A nanobody against a bacterial single-stranded DNA-binding protein

The target was a single-stranded DNA-binding protein from Pseudomonadota, possibly one domain of it. The site combined strands, with exposed backbone and several hydrophobic side chains, and neighbouring loops, one of them acidic.

Target sequence: MALTSLIQVLKVNEKRSGSKDGRAWEMQDAECVLLNDDGEMEQVGVLQLPKALMGDAAPVPGIYMGAFALQAGMRDRRINAILTALTPYTRGKAGPAAGASAAPKV

Starting nanobody (VHH) sequence: EVKLVESGGGLVQPGGSLRLSCAASGSISRFITIGWYRQTPGKQRDLVADIYRGGNIIYGDSVKGRFTISRDNTKNTVYLQMNSLKPEDTAVYYCYGAIPYSGNYWGQGTQVTVSS

Predicted structure:
Amino acid sequence: MALTSLIQVLKVNEKRSGSKDGRAWEMQDAECVLLNDDGEMEQVGVLQLPKALMGDAAPVPGIYMGAFALQAGMRDRRINAILTALTPYTRGKAGPAAGASAAPKV
Amino acid sequence: EVKLVESGGGLVQPGGSLRLSCAASGSISRFITIGWYRQTPGKQRDLVADIYRGGNIIYGDSVKGRFTISRDNTKNTVYLQMNSLKPEDTAVYYCYGAIPYSGNYWGQGTQVTVSS
């Protein structure tokens, strides 16, 4: 199940890592703003980045369409929204026309 | 054409003040958010301050209480007043703005150096 929302990435926090029960773990989160459909600030929060968006692949600051999946926690079975992807904000109206991919990446 | 142009950077002594300006090439009401980020060599751009169309403001933790963002809609300009400057505020400061379904826009950056 996939849900989308406007997300502004404010900064990406340092990646943390360790080992538990012989298994490596890593976590990296980002300070974000949840935006409503009008682009107004609703809440400031922290999103855990999926592994594909950690380290060198971490997003630069800016506004994105965030994709979320609903997932049950392995221990507590609570259903949570988990960030799965960030896509450029320009998607939708402008389409793939020339100039539509002016991403903040240098 | 969307353009953001920073000005007001320079060299300042610790404890000093500086005011940055960001002029937009059109009405700043087009931006759902407009503000400032800064970058030191080898690090990512970090939030300094953002002001949203509805008037909400967010500051980075390290600048709260020392920096103030404001806007002047008649001049299509956003300002960053920086007080009590410290050497760790030394960075390139970028104006940033976002326009719905158009994208994220960055200025060219202005150097701020805090040094005795």
């Amino acid at each position: 199940m996939a849900l989308t929302s406007l997300i502004q990435v404010l900064k990406v926090n340092e990646k943390r890592s360790g080992s538990k029960d012989g298994r490596a773990w890593e976590m990296q989160d980002a300070e974000c703003v949840l935006l409503n459909d009008d682009g107004e600030m609703e809440q400031v929060g922290v999103l855990q980045l999926p592994k594909a968006l950690m380290g060198d692949a971490a997003p630069v600051p800016g506004i994105y369409m965030g994709a979320f999946a609903l997932q049950a926690g392995m221990r507590d079975r609570r259903i949570n929204a988990i960030l799965t992807a960030l896509t450029p904000y320009t998607r939708g109206k402008a389409g793939p026309a020339a100039g539509a991919s002016a991403a903040p990446k240098v | 054409e969307v353009k953001l142009v920073e000005s007001g950077g320079g060299l300042v002594q610790p404890g000093g003040s500086l005011r940055l300006s960001c002029a937009a090439s059109g009405s700043i009401s087009r931006f759902i958010t407009i503000g400032w980020y800064r970058q030191t060599p080898g690090k990512q751009r970090d939030l300094v301050a953002d002001i949203y169309r509805g008037g909400n403001i967010i500051y980075g933790d390290s600048v709260k209480g020392r920096f103030t963002i404001s806007r002047d809609n008649t001049k299509n300009t956003v300002y960053l007043q920086m007080n009590s400057l410290k050497p760790e505020d030394t960075a390139v400061y970028y104006c940033y703005g976002a326009i719905p379904y158009s994208g994220n826009y960055w200025g060219q950056g202005t150097q701020v150096t805090v040094s005795s």

Residues are numbered sequentially along each chain, not by an antibody scheme. All structures and binding effects here were inferred by computation, and none was measured.

At the outset, the binder's Tyr37, Asp50 and Tyr52 hydrogen-bonded to target Gln8. Its CDR1 and CDR2 reached the target loop around Gly39 to Met41, while CDR3 and nearby framework residues lay against target Pro61, Gly62 and Ile63. Each step made a replacement in the best design so far and was judged against that design.

As a result of Tyr52Ile, in CDR2, predicted affinity decreased. The tyrosine had hydrogen-bonded to target Gln8 and packed against target Leu35 and Met41. Isoleucine is shorter and lacks the hydroxyl, so it probably could not serve both roles, although the model gave no reliable pose to check.

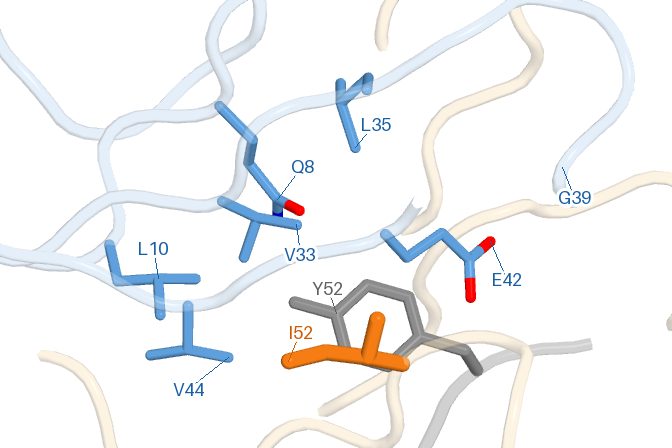
Tyr52Ile near target Gln8, Val33 and Leu35, with the old side chain in gray, the new one in orange and target residues in blue. In every panel, a dashed line is a polar contact in that particular model; some don't hold up in repeat predictions, and the text doesn't count them.

In the presence of Ser102Glu, in CDR3, modelled binding appeared enhanced, and the replacement was kept. Serine had only grazed target Thr90, whereas glutamate formed a main-chain hydrogen bond with the backbone of target Gly92. Binder Tyr52 gained packing on target Val33, binder Ile32 traded target Ile63 for Leu35, and binder Gly54 lost its backbone bond to target Glu40. Since the new bond did not use the carboxylate, the benefit may have come from how the loop settled.

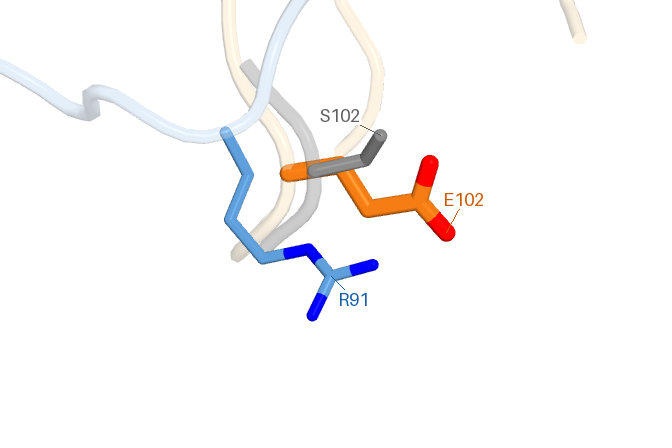
Ser102Glu near target Arg91, with the old binder laid onto the new pose.

The CDR3 mutant Asn104Arg was predicted to be strongly affinity-reducing. Asparagine had rested on target Gly62 and Ile63 while hydrogen-bonding to the backbone of Ile63. No dependable pose emerged with arginine, whose long, charged side chain was probably a poor fit so close to the target strand.

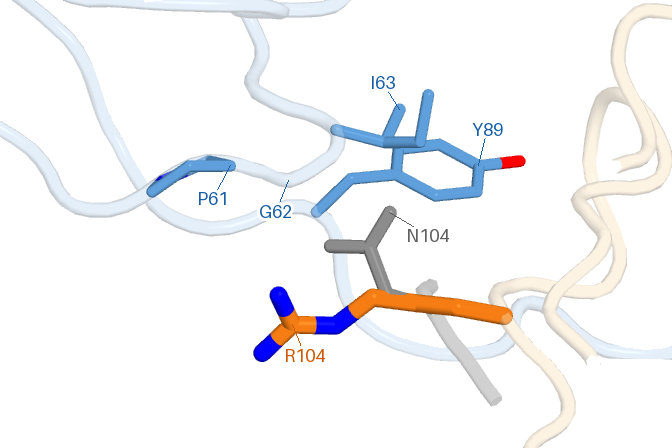
Tested replacement Asn104Arg beside target Pro61, Gly62 and Ile63.

With Tyr52Pro, computed affinity fell sharply. Tyrosine had been bonding to target Gln8 and packing on it and on target Val33, Leu35 and Met41, and the proline variant could not be placed with confidence. Like isoleucine, proline removed the aromatic ring and hydroxyl, and its constrained backbone may also have distorted CDR2.

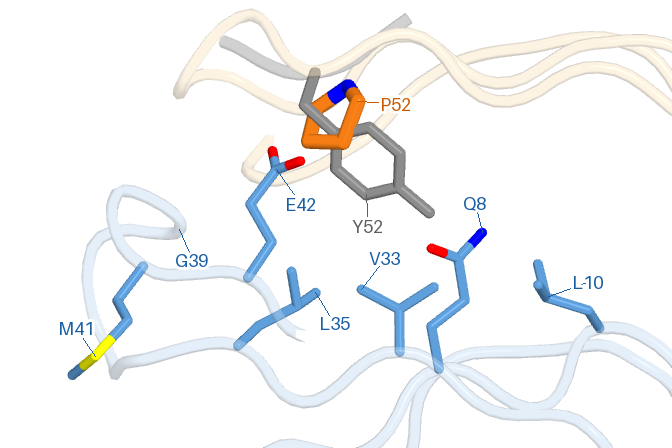
Tyr52Pro near target Gln8, Val33, Leu35 and Met41.

When Pro100Leu was introduced in CDR3, predicted binding appeared stronger, and this became the best design so far. Proline had made no lasting contact, while leucine packed against target Asp38. In the framework, binder Tyr37 gained packing on target Leu10 and binder Leu47 formed a backbone-to-backbone bond with it, though binder Ile32 left target Leu35. The extra reach and freer backbone may have helped the nanobody seat itself.

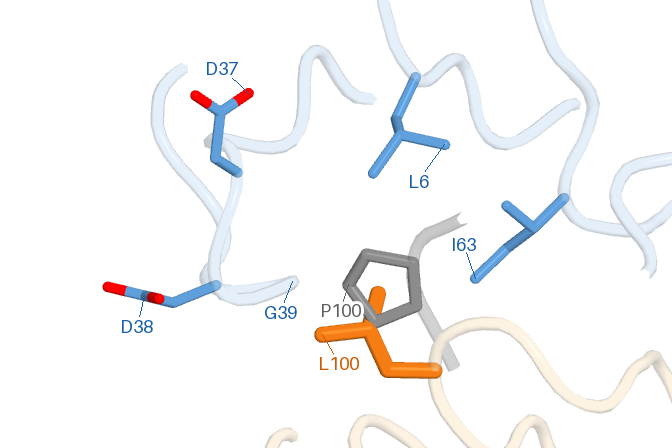
Pro100Leu beside target Asp37, Asp38 and Gly39.

The model classed Gly103Val, also in CDR3, as severely affinity-reducing. Glycine had just brushed target Tyr89 and Thr90. Valine packed on target Thr90 and Arg91, but its binder neighbour Asn104 lost its packing on target Ile63. A branched side chain may have pushed the loop out of position.

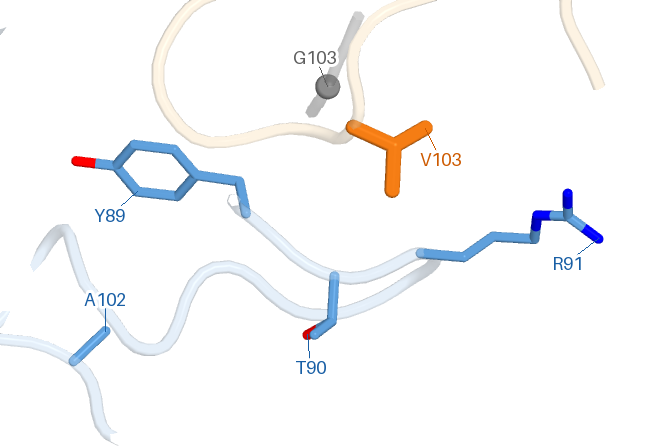
Gly103Val near target Tyr89, Thr90 and Arg91.

Following Tyr105Pro, at the end of CDR3, expected affinity dropped steeply. The tyrosine had no consistent target contact, and the variant had no trustworthy pose, so contacts did not explain the loss. Proline may have disrupted the backbone between binder Asn104 and Trp106, both of which lay on the target.

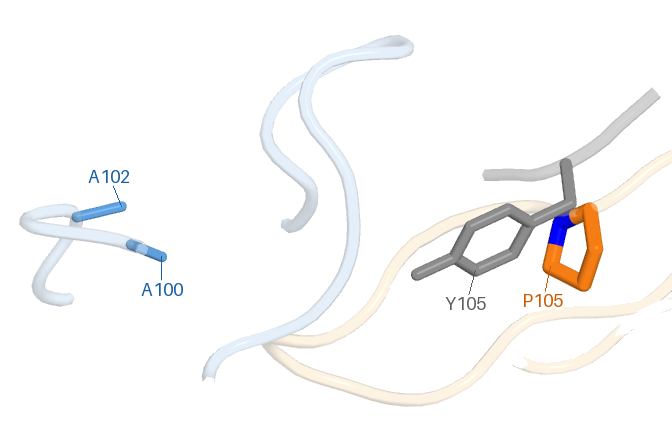
Tyr105Pro near target Ala100 and Ala102.

With Ile32Tyr in CDR1, modelled binding appeared greatly diminished. Isoleucine had been packing against target Gly39 and Ile63. Tyrosine kept these partners and added target Leu35 and Glu40, while binder Tyr101 gained a bond to the backbone of target Asp37. The added contacts did not account for the result, but the ring may have been too bulky.

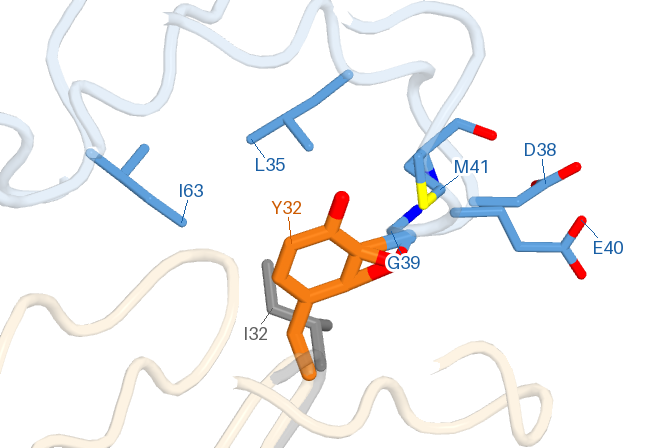
Ile32Tyr among target Leu35, Gly39, Glu40 and Ile63.

Asp50Tyr, in CDR2, came out as markedly affinity-reducing in the prediction. Aspartate's hydrogen bond to target Gln8 gave way to packing on target Gln8 and Leu10. Binder Tyr37 switched its bond from Gln8 to the Leu10 backbone, binder Leu47 lost its backbone bond to Leu10, and binder Asn104 stopped packing on target Ile63. The large ring apparently upset a closely fitted polar network.

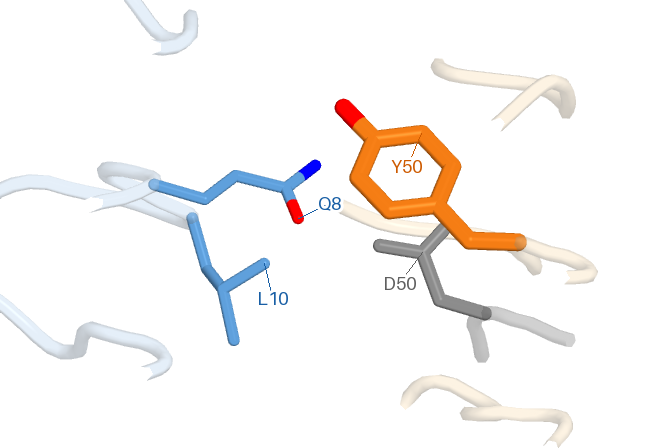
Asp50Tyr beside target Gln8 and Leu10.

As a result of Ile32Gln, computed affinity decreased. Glutamine still packed on target Gly39 and formed hydrogen bonds to its backbone and to target Glu40, but gave up target Ile63. Binder Asn104 also lost packing on Ile63, binder Ile58 left target Met41, and binder Leu100 moved from target Asp38 to Tyr89. The polar bonds seemingly did not repay the lost hydrophobic fit.

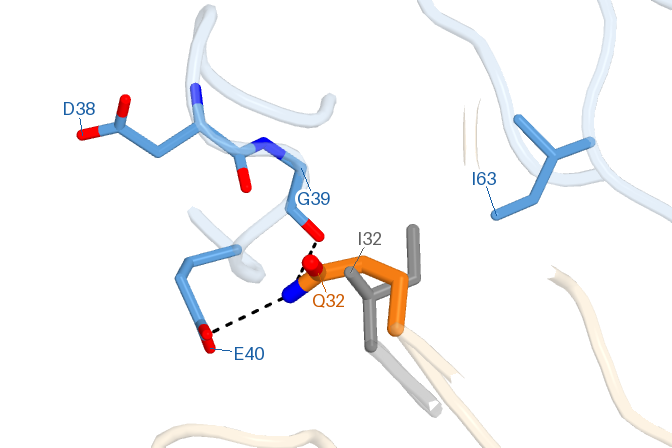
Ile32Gln near target Gly39, Glu40 and Ile63.

In the presence of Tyr101Asn, in CDR3, predicted binding appeared essentially unaffected, and tyrosine was retained. It had only skimmed target Asp37, Tyr89, Thr90 and Arg91, whereas asparagine bonded to Tyr89 through both backbone and side chain. Such bonds may do little more than replace those made with water.

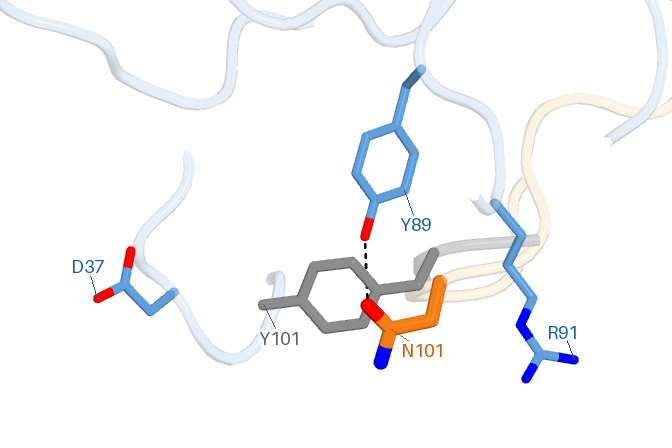
Tyr101Asn near target Asp37, Tyr89 and Arg91.

The CDR2 mutant Arg53Ile was computed to be affinity-reducing. Arginine had hydrogen-bonded to the backbone of target Asp38, while isoleucine packed on target Glu40 instead. A positively charged hydrogen-bond donor plausibly suited this acidic loop better than a hydrocarbon did.

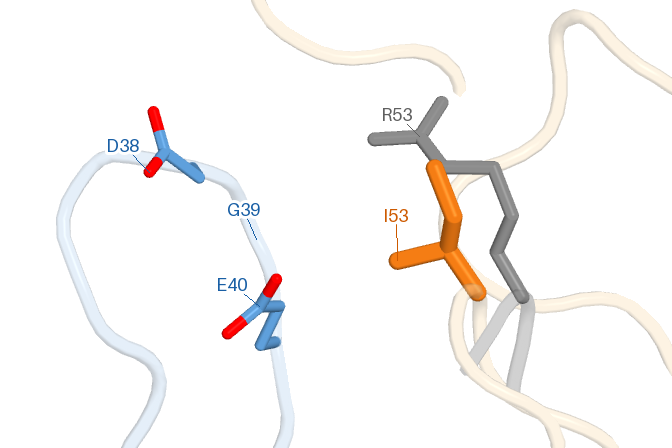
Arg53Ile beside target Asp38, Gly39 and Glu40.

With Gly54Ser, next along CDR2, predicted affinity increased, and the serine was carried forward. Glycine, by then bonding again to target Glu40, could do so only through its backbone. Serine preserved that bond and added another from its side chain. A small hydroxyl is a natural partner for a carboxylate, which likely explained the gain.

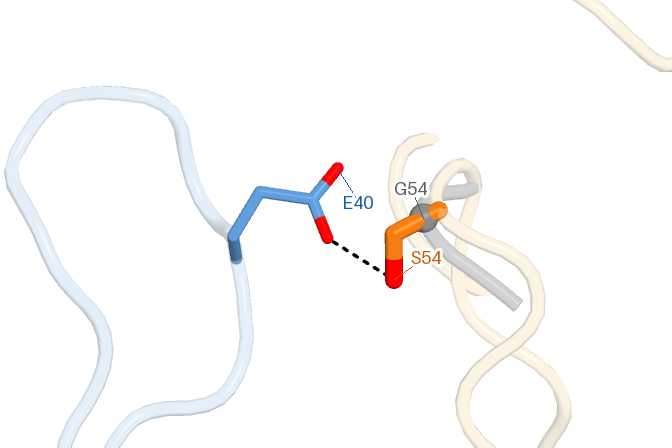
Gly54Ser beside target Glu40.

When Gly103Arg was introduced, modelled binding appeared diminished. Glycine had lightly touched target Thr90, and arginine did little more at target Tyr89. Binder Tyr96 gained a bond to the backbone of target Ile63, but binder Tyr101 lost the packing on target Tyr89 and backbone bond to target Arg91 that it had by then acquired. As with valine, binder Asn104 lost packing on Ile63, suggesting that the loop needed glycine's small size or flexibility.

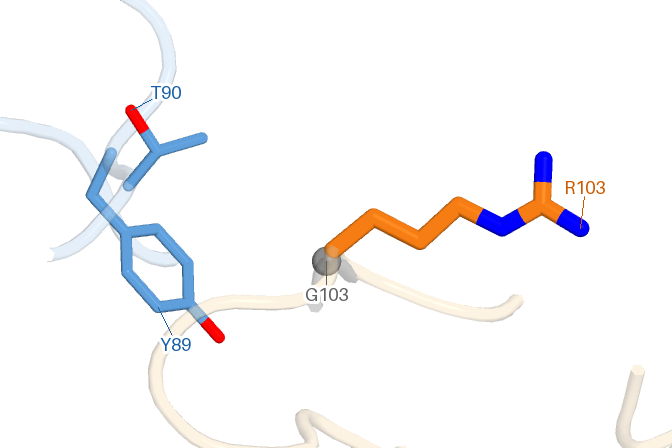
Gly103Arg near target Tyr89 and Thr90.

Tyr96Leu, at the base of CDR3, was classed as affinity-reducing by the model. Tyrosine had lain against target Gly62, and leucine touched target Pro61 instead. Glycine leaves the backbone exposed, and a flat ring probably covered it better than a branched side chain.

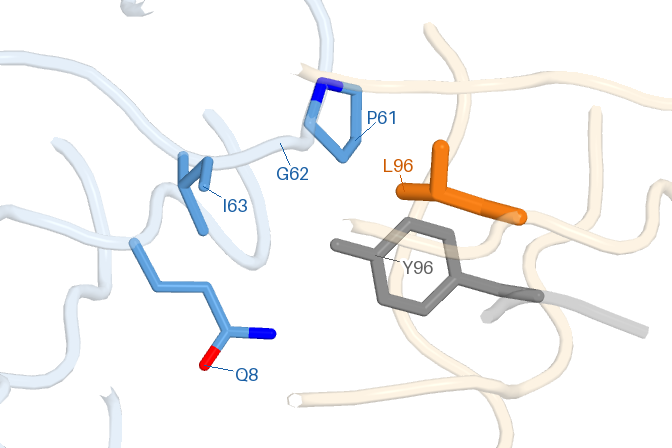
Tyr96Leu near target Pro61, Gly62 and Ile63.

Following Ile32Leu, expected affinity declined. Leucine packed on target Gly39 and Ile63 just as isoleucine had, but binder Ser54 lost its backbone bond to target Glu40. With larger, polar and isomeric replacements all faring worse, this position seemed to depend on isoleucine's particular shape.

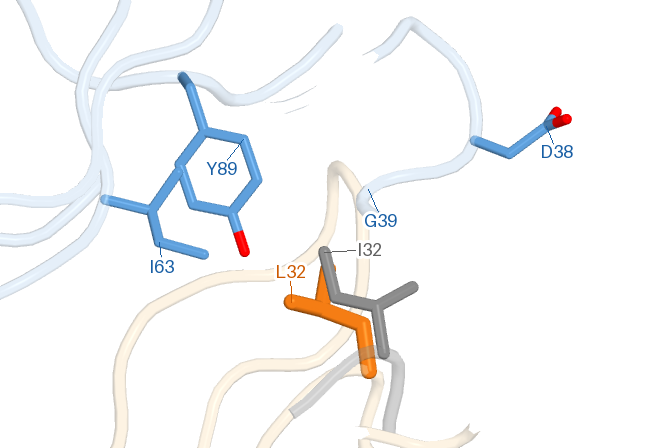
Ile32Leu near target Gly39 and Ile63.

With Tyr101Trp in place, computed binding appeared about the same, so tyrosine stayed. Tryptophan preserved the packing on target Tyr89 and Arg91 and the backbone bond to Arg91, and extended to target Leu6 and Met65. Together with the asparagine result, this suggested a tolerant position where extra surface earned little.

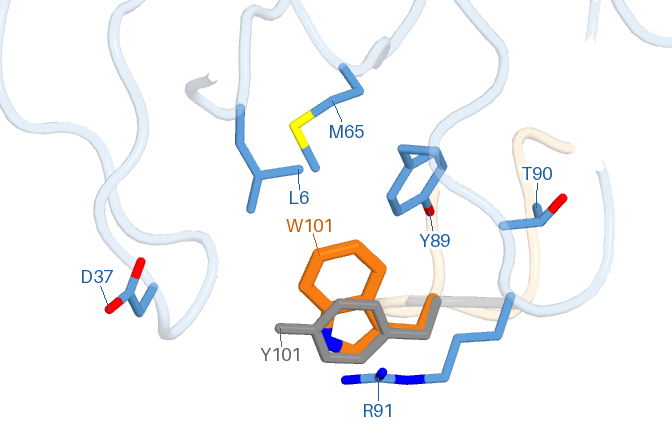
Tyr101Trp among target Leu6, Met65, Tyr89 and Arg91.

The mutant Leu100Lys was predicted to be strongly affinity-reducing. Leucine's packing on target Asp38 became a salt bridge, and binder Tyr101 gained a backbone bond to target Tyr89. These contacts looked favorable and did not explain the loss. Perhaps stripping water from the charged groups cost more than pairing them returned.

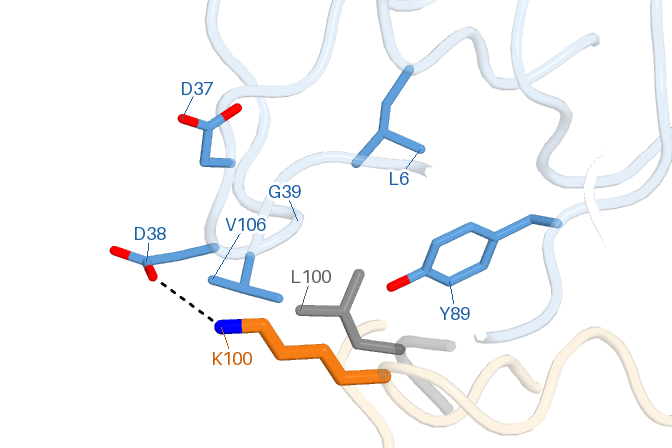
Leu100Lys near target Asp37, Asp38 and Tyr89.

As a result of Ser54Ala, modelled affinity decreased. Serine had held target Glu40 through backbone and side chain, whereas alanine made no stable target contact, though binder Tyr101 gained a backbone bond to target Tyr89. Alanine is serine without the hydroxyl, so this supported the idea that the hydroxyl mattered.

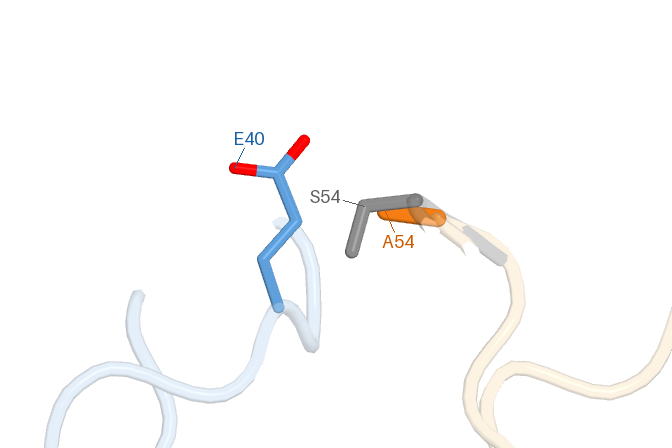
Ser54Ala beside target Glu40.

The best design overall carried Gly54Ser/Pro100Leu/Ser102Glu. It was predicted to bind far better than the starting nanobody, and its interface was modelled with confidence.

Final sequence: EVKLVESGGGLVQPGGSLRLSCAASGSISRFITIGWYRQTPGKQRDLVADIYRSGNIIYGDSVKGRFTISRDNTKNTVYLQMNSLKPEDTAVYYCYGAILYEGNYWGQGTQVTVSS

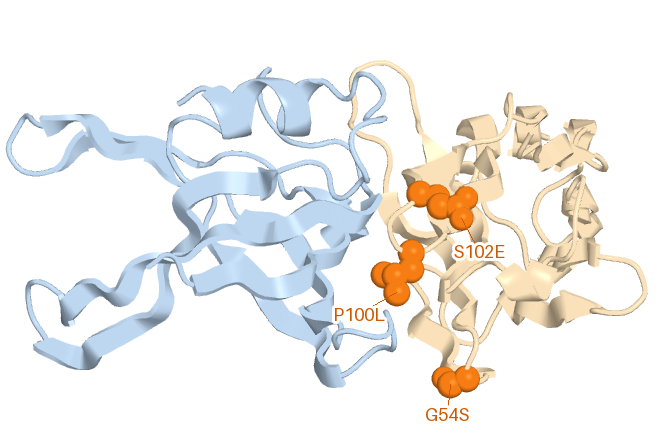
The final complex, with the target in pale blue, the binder in pale orange and the side chains that differ from the start as orange spheres.

For this target, the predictions favored a close fit along the strands. Target Gln8 was best met by the hydrogen-bonding side chains of binder Tyr37, Asp50 and Tyr52, with Tyr52 also packing on target Met41 and binder Leu47 pairing with the backbone of target Leu10. Target Gly62 and Ile63 suited the ring of binder Tyr96, the compact amide of Asn104 and the branched shape of Ile32. Binder Arg45 and Trp106 covered target Pro61, though neither was varied.

At the target's acidic loop, the predictions favored a donor such as arginine at binder position 53, a small hydroxyl at 54 and hydrophobic leucine at 100. Elsewhere in CDR3 they preferred glutamate to serine at 102, although it had no steady contact in the final model, and glycine at 103, while 101 tolerated varied side chains. They argued against bulk at binder positions 32, 50, 103 and 104, proline at 52 or 105, and lysine at 100. Added contacts, even a salt bridge, did not reliably improve predicted binding, particularly when existing ones were disturbed.